A binder for this site on the DUF192 domain-containing protein from Solitalea had to satisfy a chemically mixed surface. Acidic side chains and a glutamine-rich helix lay alongside loops bearing aromatic and aliphatic groups, so covering the nonpolar patches risked burying polar atoms without partners. All structures and binding outcomes described here came from calculation, not experiment.

Target sequence: MIKNTAFYLLLATAVGITSCGGGSEAKKENIKSNEEITEIPEPKFLREGELSFIAKDGKELKKIDIEIADDQQQQEQGLMYRKSMADSQGMLFIFPDSDQRNFWMHNTFISLDIIYANEKNEIVKICKNAEPLNENQNLSSDKNAKYVIEVNGGFSDKYGLAEGDKISFKR

Starting binder, a 64-residue minibinder with an N-terminal loop and two helices: MFPFERLLQGMTEEELIERLFQIRQQFRKRYQRMIKQGYSEEDLEILKEQYIFFFYLLVREFAQ

Co-folded model of the target and the binder:
Amino acid sequence: MIKNTAFYLLLATAVGITSCGGGSEAKKENIKSNEEITEIPEPKFLREGELSFIAKDGKELKKIDIEIADDQQQQEQGLMYRKSMADSQGMLFIFPDSDQRNFWMHNTFISLDIIYANEKNEIVKICKNAEPLNENQNLSSDKNAKYVIEVNGGFSDKYGLAEGDKISFKR
Amino acid sequence: MFPFERLLQGMTEEELIERLFQIRQQFRKRYQRMIKQGYSEEDLEILKEQYIFFFYLLVREFAQ
């Protein structure tokens, strides 16, 4: 199994993931990508927008910067391998439909609150303090959700979030 | 994170290769969109690093 990892890393460079935007840069990046694939650093936060948590009475409870996971790759990657996250940061998952969701903490080293919101931007479920690396937790939305927000574990209690509160976001 | 569990844990080599091509297309589409939206070169490099990191993880998990 371990010896196959090197083969598939070479395959990934052959597929040309590092050749974005143009042919001439692809040649330079192919050389870099071989070294980068063997020594990949921790993913960095990429601010793609902002999101506010809003109480039922309209008071803004907290505003955060967000990464937006709206494709399969980003949704599968999530916050894997992140060693820390600021309380002012989080990740917004946007799904094309409203459905029951099950999240997990695969390769996730920090404790998270997992907040589910429906298509009306209403929080329907909060899974608090999801345990790092524990893939056997029940982290289900139980109700249909179109949006999922991942923030640090303890966030919801600290800022007073509850079911029935709203989210509002922009890119 | 959202588990696309059947694709991650039961993929054949052919399915992995198809998935890698799909990820490349997703990356190219998102990269071009971010250029049009005026993201900096530093932001675009971060996006590229995130996709390369995921490529590595997907391949490593398949090999397990």

Each trial made two substitutions in the working design, the best binder so far, and was judged against it.

The first trial changed arginine 30 to tyrosine and isoleucine 52 to phenylalanine. Arg30, in the first helix, formed salt bridges with target Glu48 and Asp70; Ile52, in the second, touched target Thr18. The binder bearing both was predicted to fall far short of the starting design, which stayed. Tyr30 hydrogen-bonded to target Asp70 and Gln74, and Phe52 found no steady partner. A neutral ring was probably a poor replacement for a cation among carboxylates.

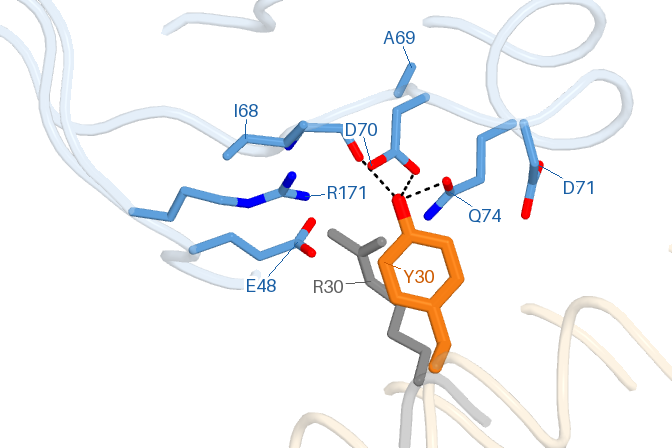
Arginine 30 to tyrosine near target Glu48, Asp70 and Gln74, with the old side chain gray, the new one orange and target residues blue. The close-ups each come from a single predicted structure, whose polar contacts are dashed; a bond that most other predictions lack is treated as absent in the text.

Next came phenylalanine 53 to tyrosine and tyrosine 56 to phenylalanine. In the second helix, Phe53 lay against target Ile40, Pro43 and Tyr81, and Tyr56 against Leu9 and Ile40. The predicted result was a setback, and the pair was dropped. Both rings kept their partners and Tyr53 added target Glu42, so these contacts did not explain the decline.

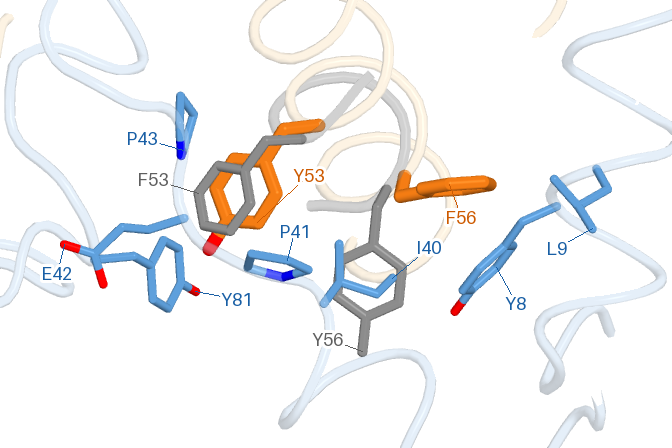
Phenylalanine 53 to tyrosine and tyrosine 56 to phenylalanine, with target Leu9, Ile40, Glu42, Pro43 and Tyr81.

Methionine 1 to proline was tried with phenylalanine 53 to alanine. Met1 touched target Glu76, Gln77, Met80, Trp104 and His106, while Phe53 covered the Ile40 patch. Predicted affinity stood above that of the working design, and both were carried forward. Pro1 retained target Met80, Trp104 and a backbone hydrogen bond to Trp104; Ala53 only grazed the surface. A stiffer terminus or reduced crowding could have been responsible.

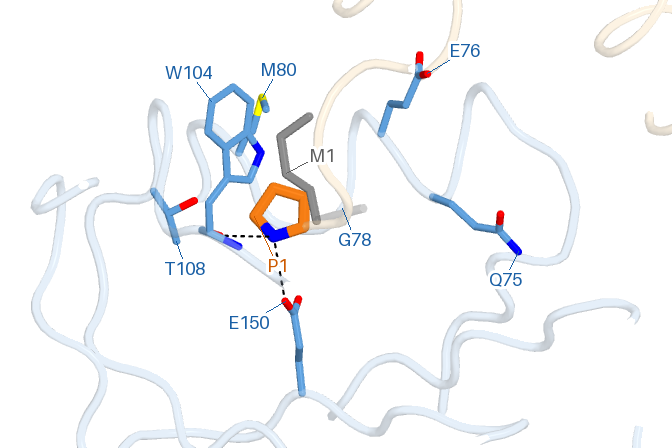
Methionine 1 to proline, with target Glu76, Met80, Trp104 and Glu150.

The following trial combined phenylalanine 4 to tryptophan with glutamate 61 to methionine. Phe4, in the loop, contacted target Glu76, Trp104 and His106; Glu61, late in the second helix, hydrogen-bonded to His106 and Asn107. The pair was predicted to weaken binding and was discarded. Trp4 moved toward target Gln72, Gln75 and Phe95, and Met61 merely brushed His106. Leaving Trp104 or losing the hydrogen bonds may have been costly.

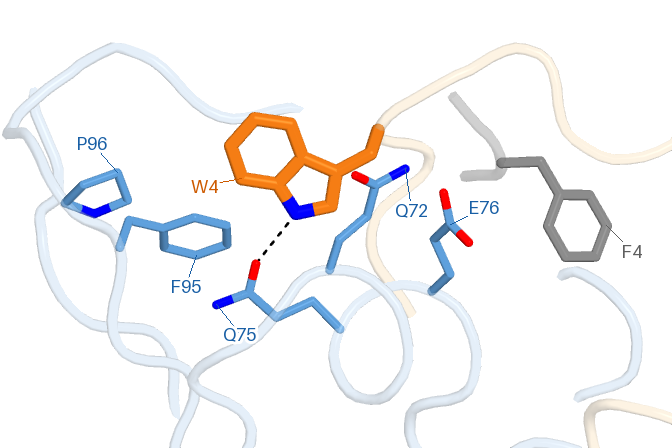
Phenylalanine 4 to tryptophan near target Gln72, Gln75 and Phe95, with the old binder overlaid on the new pose.

Arginine 33 to glutamine accompanied tyrosine 56 to aspartate. Arg33 paired with target Asp70, though near the like-charged Arg171; Tyr56 now touched target Ile31, Ile37 and Pro41 and hydrogen-bonded to the Asn30 backbone. Modelled binding deteriorated, so neither was kept. Gln33 had no stable contact and Asp56 scarcely reached the target. A short carboxylate presumably suited that nonpolar patch poorly, although a salt bridge disappeared too.

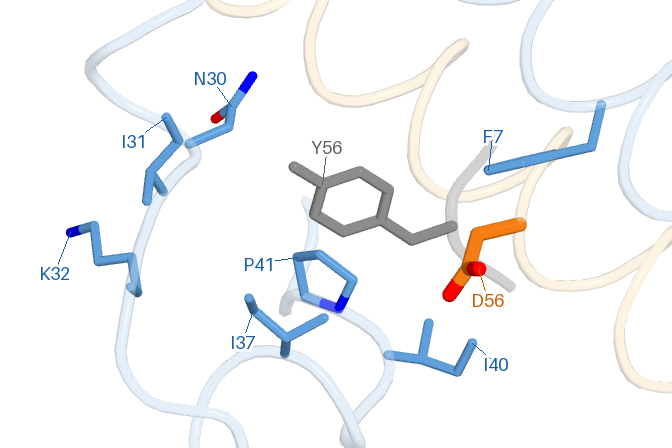
Tyrosine 56 to aspartate, with target Asn30, Ile31, Ile37 and Pro41.

Another trial made proline 1 to arginine and arginine 24 to proline. Pro1 rested on target Met80 and Trp104, and Arg24, in the first helix, on Ala14 and Val15. The changes appeared to hurt predicted binding badly and were rejected. The pose shifted, Arg1 left Trp104, Pro24 lost steady contact, and binder Phe2 gave up its backbone bond to target Gln75. A dislodged terminus and a proline-disrupted helix were both plausible causes.

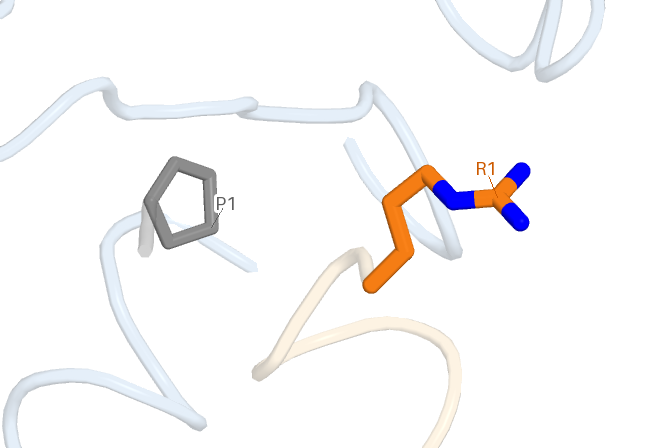
Proline 1 to arginine, with the old binder overlaid on the new pose and no target residue near enough to draw.

Near the binder's C-terminus, valine 59 to alanine joined phenylalanine 62 to leucine. Val59 grazed target Tyr8, Asn34 and Ile37, and Phe62 leaned on Tyr8. The variant was predicted to perform like the working design, which remained. Ala59 met target Ile37, while Leu62 reached Leu10 and formed a backbone hydrogen bond to Lys3. This end seemed able to trade one nonpolar contact for another.

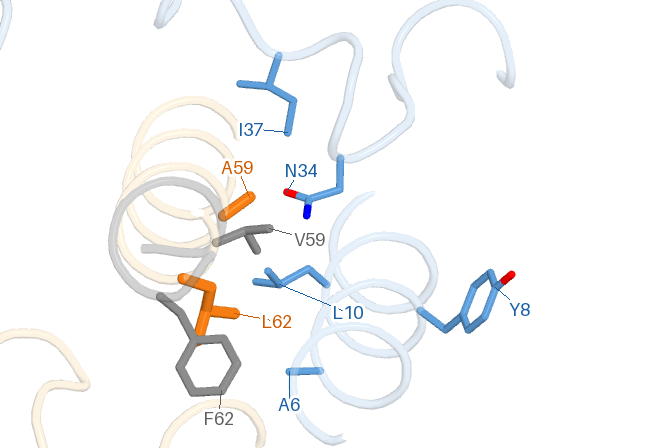
Valine 59 to alanine and phenylalanine 62 to leucine, with target Tyr8, Leu10 and Ile37.

Phenylalanine 2 to glutamine was paired with phenylalanine 21 to glutamate. Phe2 contacted target Gln75, Phe95 and Phe103, sharing a backbone hydrogen bond with Gln75; Phe21, in the first helix, skimmed Leu11 and Val15. The computed change was neutral and was not adopted. Gln2 preserved those contacts and Glu21 made no lasting ones, suggesting that neither ring was essential.

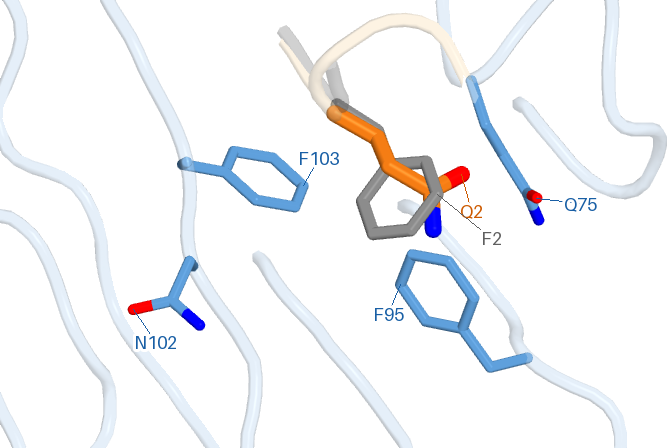
Phenylalanine 2 to glutamine, with target Gln75, Phe95 and Phe103.

Then came arginine 24 to lysine and arginine 30 to lysine. Arg24 hydrogen-bonded to the target's Val15 backbone; Arg30 engaged target Glu48, Asp70, Gln74 and the Ile68 backbone. Expected affinity stood level with the working design, which was retained. Lys24 moved to target Thr13, and Lys30 kept all those partners except Asp70. Conserving a long, positive side chain apparently sufficed.

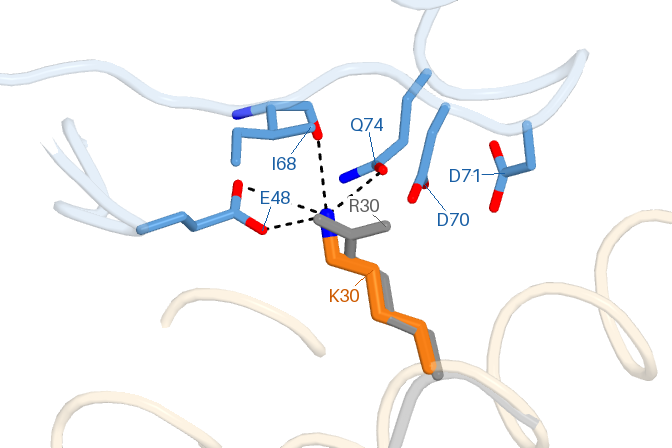
Arginine 30 to lysine, with target Glu48, Ile68, Asp70 and Gln74.

Arginine 30 to glycine was tested alongside leucine 57 to lysine. Arg30 occupied the acidic cluster, and Leu57, in the second helix, lay on target Tyr81. The calculation predicted much weaker binding, and both were abandoned. Gly30 held no contact and the pose shifted; Lys57 paired with target Glu76, which binder Arg19 released. The result again suggested a need for positive charge at 30, though Lys57 could have contributed.

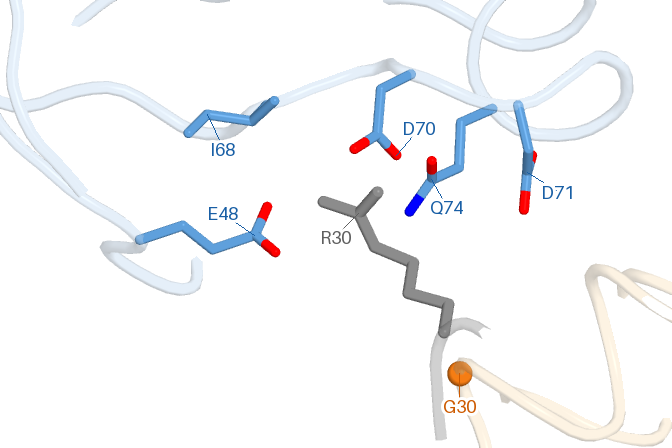
Arginine 30 to glycine, with target Glu48, Ile68, Asp70 and Gln74.

The next substitutions were arginine 24 to valine and glutamate 61 to glutamine. Arg24 bordered target Ala14 and Val15, and Glu61 bonded to target His106 and Asn107. Predicted binding declined, leaving the working design unchanged. Val24 kept only Ala14, and Gln61 had no steady partner despite resembling glutamate in shape. The charge at 61 may have mattered, as may reach at 24.

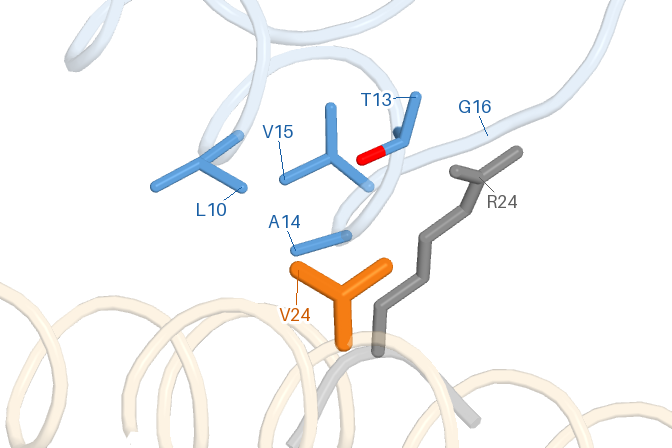
Arginine 24 to valine, with target Thr13, Ala14 and Val15.

Glutamate 5 to glycine came with glutamate 61 to aspartate. Glu5, in the loop, hydrogen-bonded to target Gln72 and, through its backbone, Glu76; Glu61 spanned target His106 and Asn107. The pair seemed to hurt modelled binding and was set aside. Gly5 lost both bonds, and Asp61 reached only His106. Aspartate was perhaps too short, but glycine could also have loosened the loop.

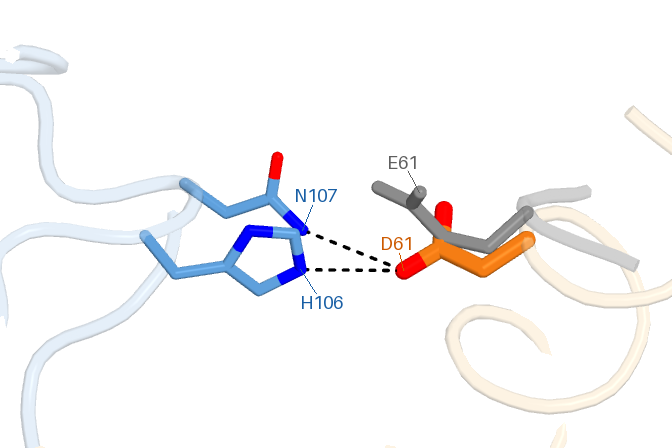
Glutamate 61 to aspartate, with target His106 and Asn107.

Arginine 30 to lysine returned, now with arginine 60 to threonine. Arg30 bridged target Glu48 and Asp70, while Arg60, in the second helix, touched target Ile40 and bonded to the Thr38 backbone. This binder was predicted to match the working design and did not replace it. Lys30 again held Glu48, and Thr60 made only glancing contacts, so Arg60 appeared dispensable here.

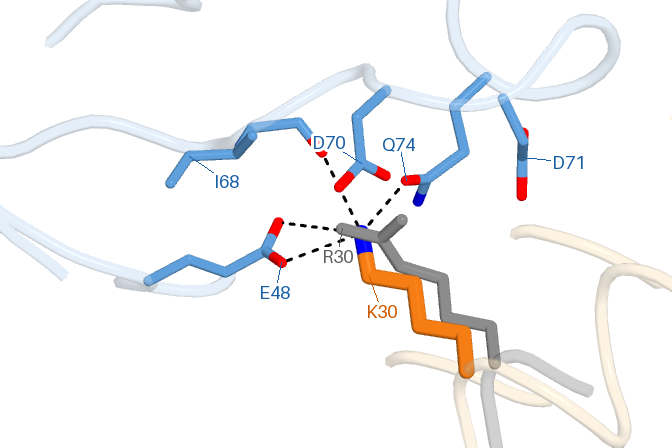
Arginine 30 to lysine, shown with target Glu48, Asp70, Asp71 and Gln74.

At opposite ends of the binder, phenylalanine 2 to methionine was combined with alanine 63 to asparagine. Phe2 sat against target Gln75, Phe95 and Phe103; Ala63 grazed target Met1 and Asn34. The prediction was an improvement, and both entered the working design. Met2 kept Gln75 and Phe95, binder Pro1 gained target Gly78, and Asn63 remained peripheral. Flexible methionine may have let the terminus settle, though neither change was isolated.

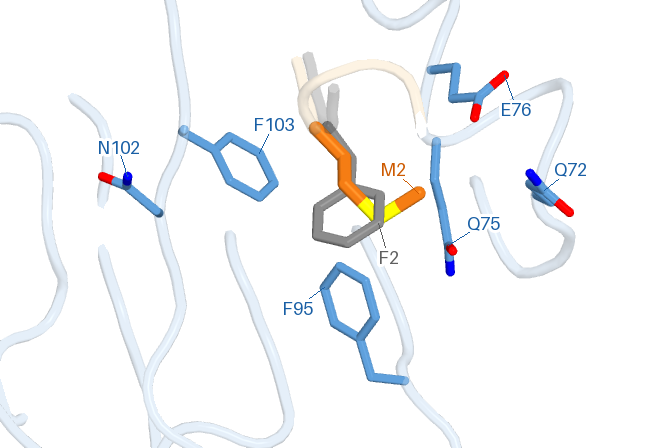
Phenylalanine 2 to methionine, with target Gln75, Phe95 and Phe103.

Methionine 34 to leucine was tried with alanine 53 to leucine. Met34, in the first helix, touched target Leu46, and Ala53 met target Pro41. Computed affinity fell below that of the working design, and the pair was dropped. Leu34 hardly reached Leu46, while Leu53 contacted target Ile40 and Pro43 as binder Tyr56 lost Pro41. Added bulk at 53 or shorter reach at 34 could have explained it.

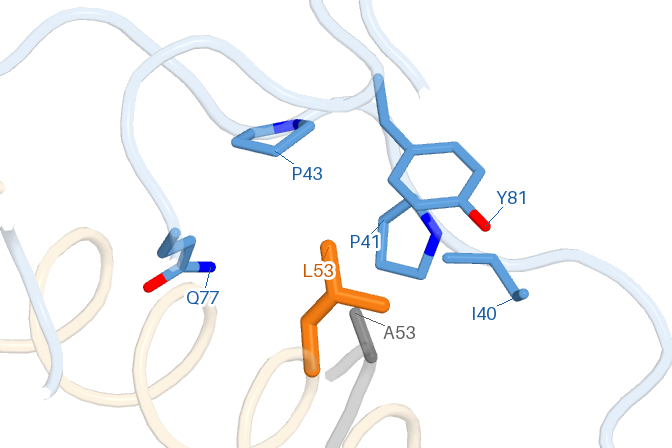
Alanine 53 to leucine, with target Ile40, Pro41 and Pro43.

Proline 1 to glycine followed, with alanine 53 to valine. Pro1 nestled against target Gln77, Gly78, Met80 and Trp104, and Ala53 against Pro41. Binding was predicted to weaken sharply, so neither advanced. Gly1 kept the backbone bond to Trp104 and added one to target Glu150, but lost the ring's packing; Val53 added target Ile40 and Pro43. Backbone bonds alone may have been insufficient, and valine also favors helices less than alanine does.

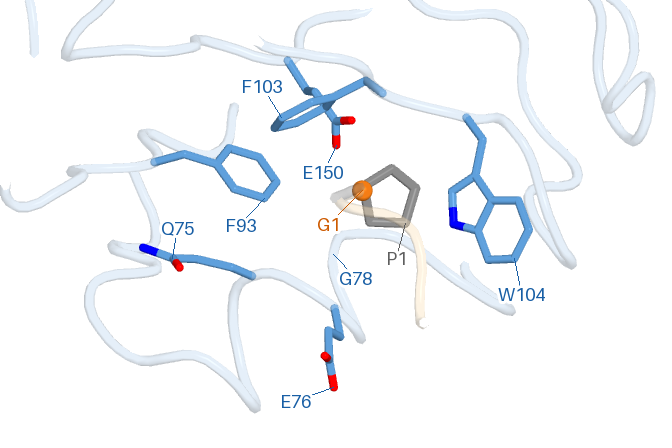
Proline 1 to glycine, with target Gly78, Trp104 and Glu150.

Methionine 2 to lysine was coupled with phenylalanine 54 to asparagine. Met2 touched target Gln75 and Phe95; Phe54, in the second helix, covered target Gln73, Glu76 and Gln77. Modelled binding worsened, and the working design stood. Lys2 lost Phe95, and Asn54 retained only Gln77. Since neutral glutamine had been tolerated at 2, the likelier costs were charge there or lost coverage at 54.

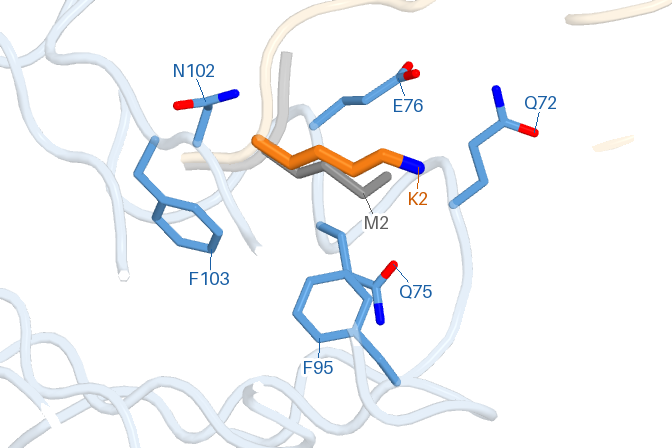
Methionine 2 to lysine, with target Gln75, Phe95 and Phe103.

Glutamate 5 to threonine was made with aspartate 43 to valine. Glu5 bonded to target Gln72 and Glu76, and Asp43, early in the second helix, touched target Leu46. Predicted binding suffered greatly, and both were rejected. Thr5 kept its partners and Val43 still met Leu46. Binder Glu45 approached the like-charged target Glu29, but the contacts offered little explanation for so large a drop.

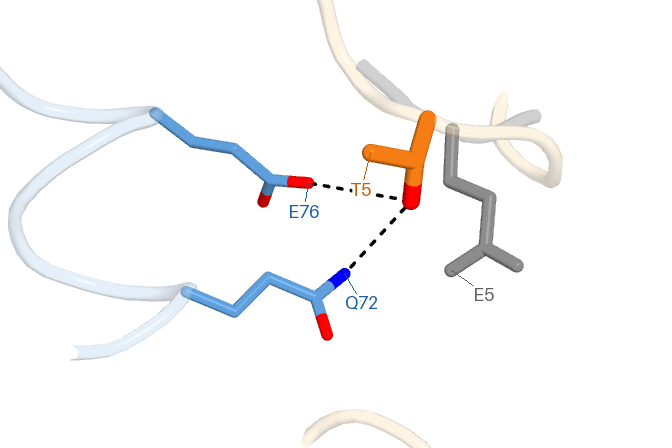
Glutamate 5 to threonine, with target Gln72 and Glu76.

Phenylalanine 4 to proline was combined with glutamine 50 to histidine. Phe4 contacted target Glu76, Met80, Trp104 and His106; Gln50, in the second helix, hydrogen-bonded to target Glu67, Gln77 and the Lys44 backbone. The binder bearing both was predicted to outperform the working design and replaced it. Pro4 kept Glu76 and Trp104, and binder Leu7 joined it at Trp104. His50 exchanged the Glu67 bond for packing against target Pro43 and Leu46. Loop rigidity, the added packing or both probably helped.

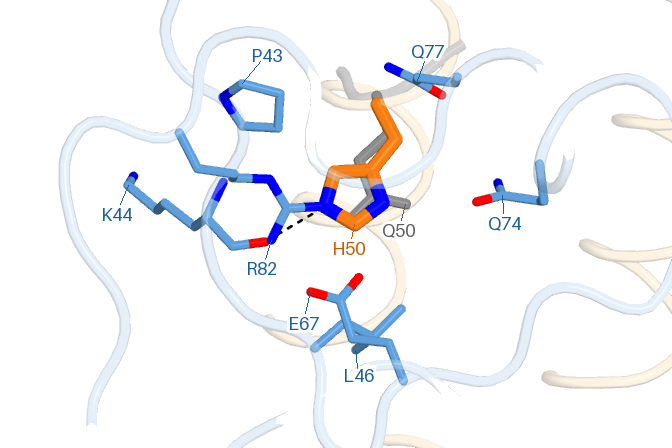
Glutamine 50 to histidine, with target Pro43, Lys44, Leu46, Glu67 and Gln77.

That design was the best overall, with a confidently modelled interface and predicted binding far better than at the start. It carried the new residues Pro1, Met2, Pro4, His50, Ala53 and Asn63.

Final sequence: PMPPERLLQGMTEEELIERLFQIRQQFRKRYQRMIKQGYSEEDLEILKEHYIAFFYLLVREFNQ

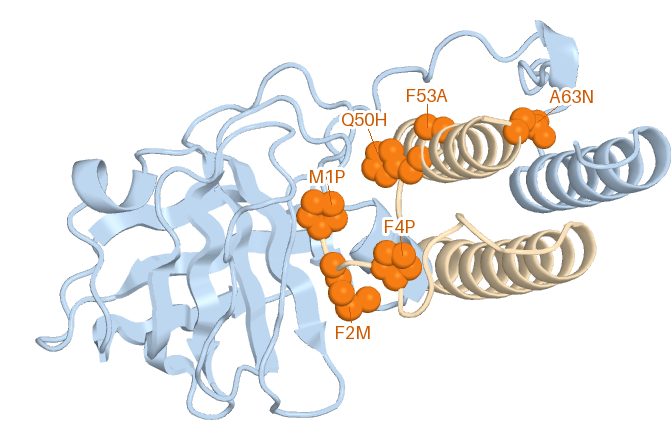
The final complex, with the target pale blue, the binder pale orange and side chains differing from the start as orange spheres.

With every substitution tested in a pair, preferences at single positions remained inferences. The predictions favored a proline-rich N-terminal loop around target Met80 and Trp104, with backbone bonds to Trp104 and Gln75 and an uncharged residue at binder position 2 beside target Phe95. They favored arginine or lysine at binder position 30 for the acidic cluster around target Glu48, a long basic residue at 24, and glutamate at 61 for target His106 and Asn107. Along the binder's second helix, they favored histidine at 50 by target Pro43 and Leu46, small alanine at 53, and aromatics at 54 and 56 against the target's glutamine-rich helix and Ile37 patch. Binder positions 21, 59, 60 and 62 looked tolerant. The changes to avoid, by these predictions, were removing the charge at 30, placing glycine or arginine at 1, putting proline at 24, enlarging 53, and replacing Glu5 or Glu61.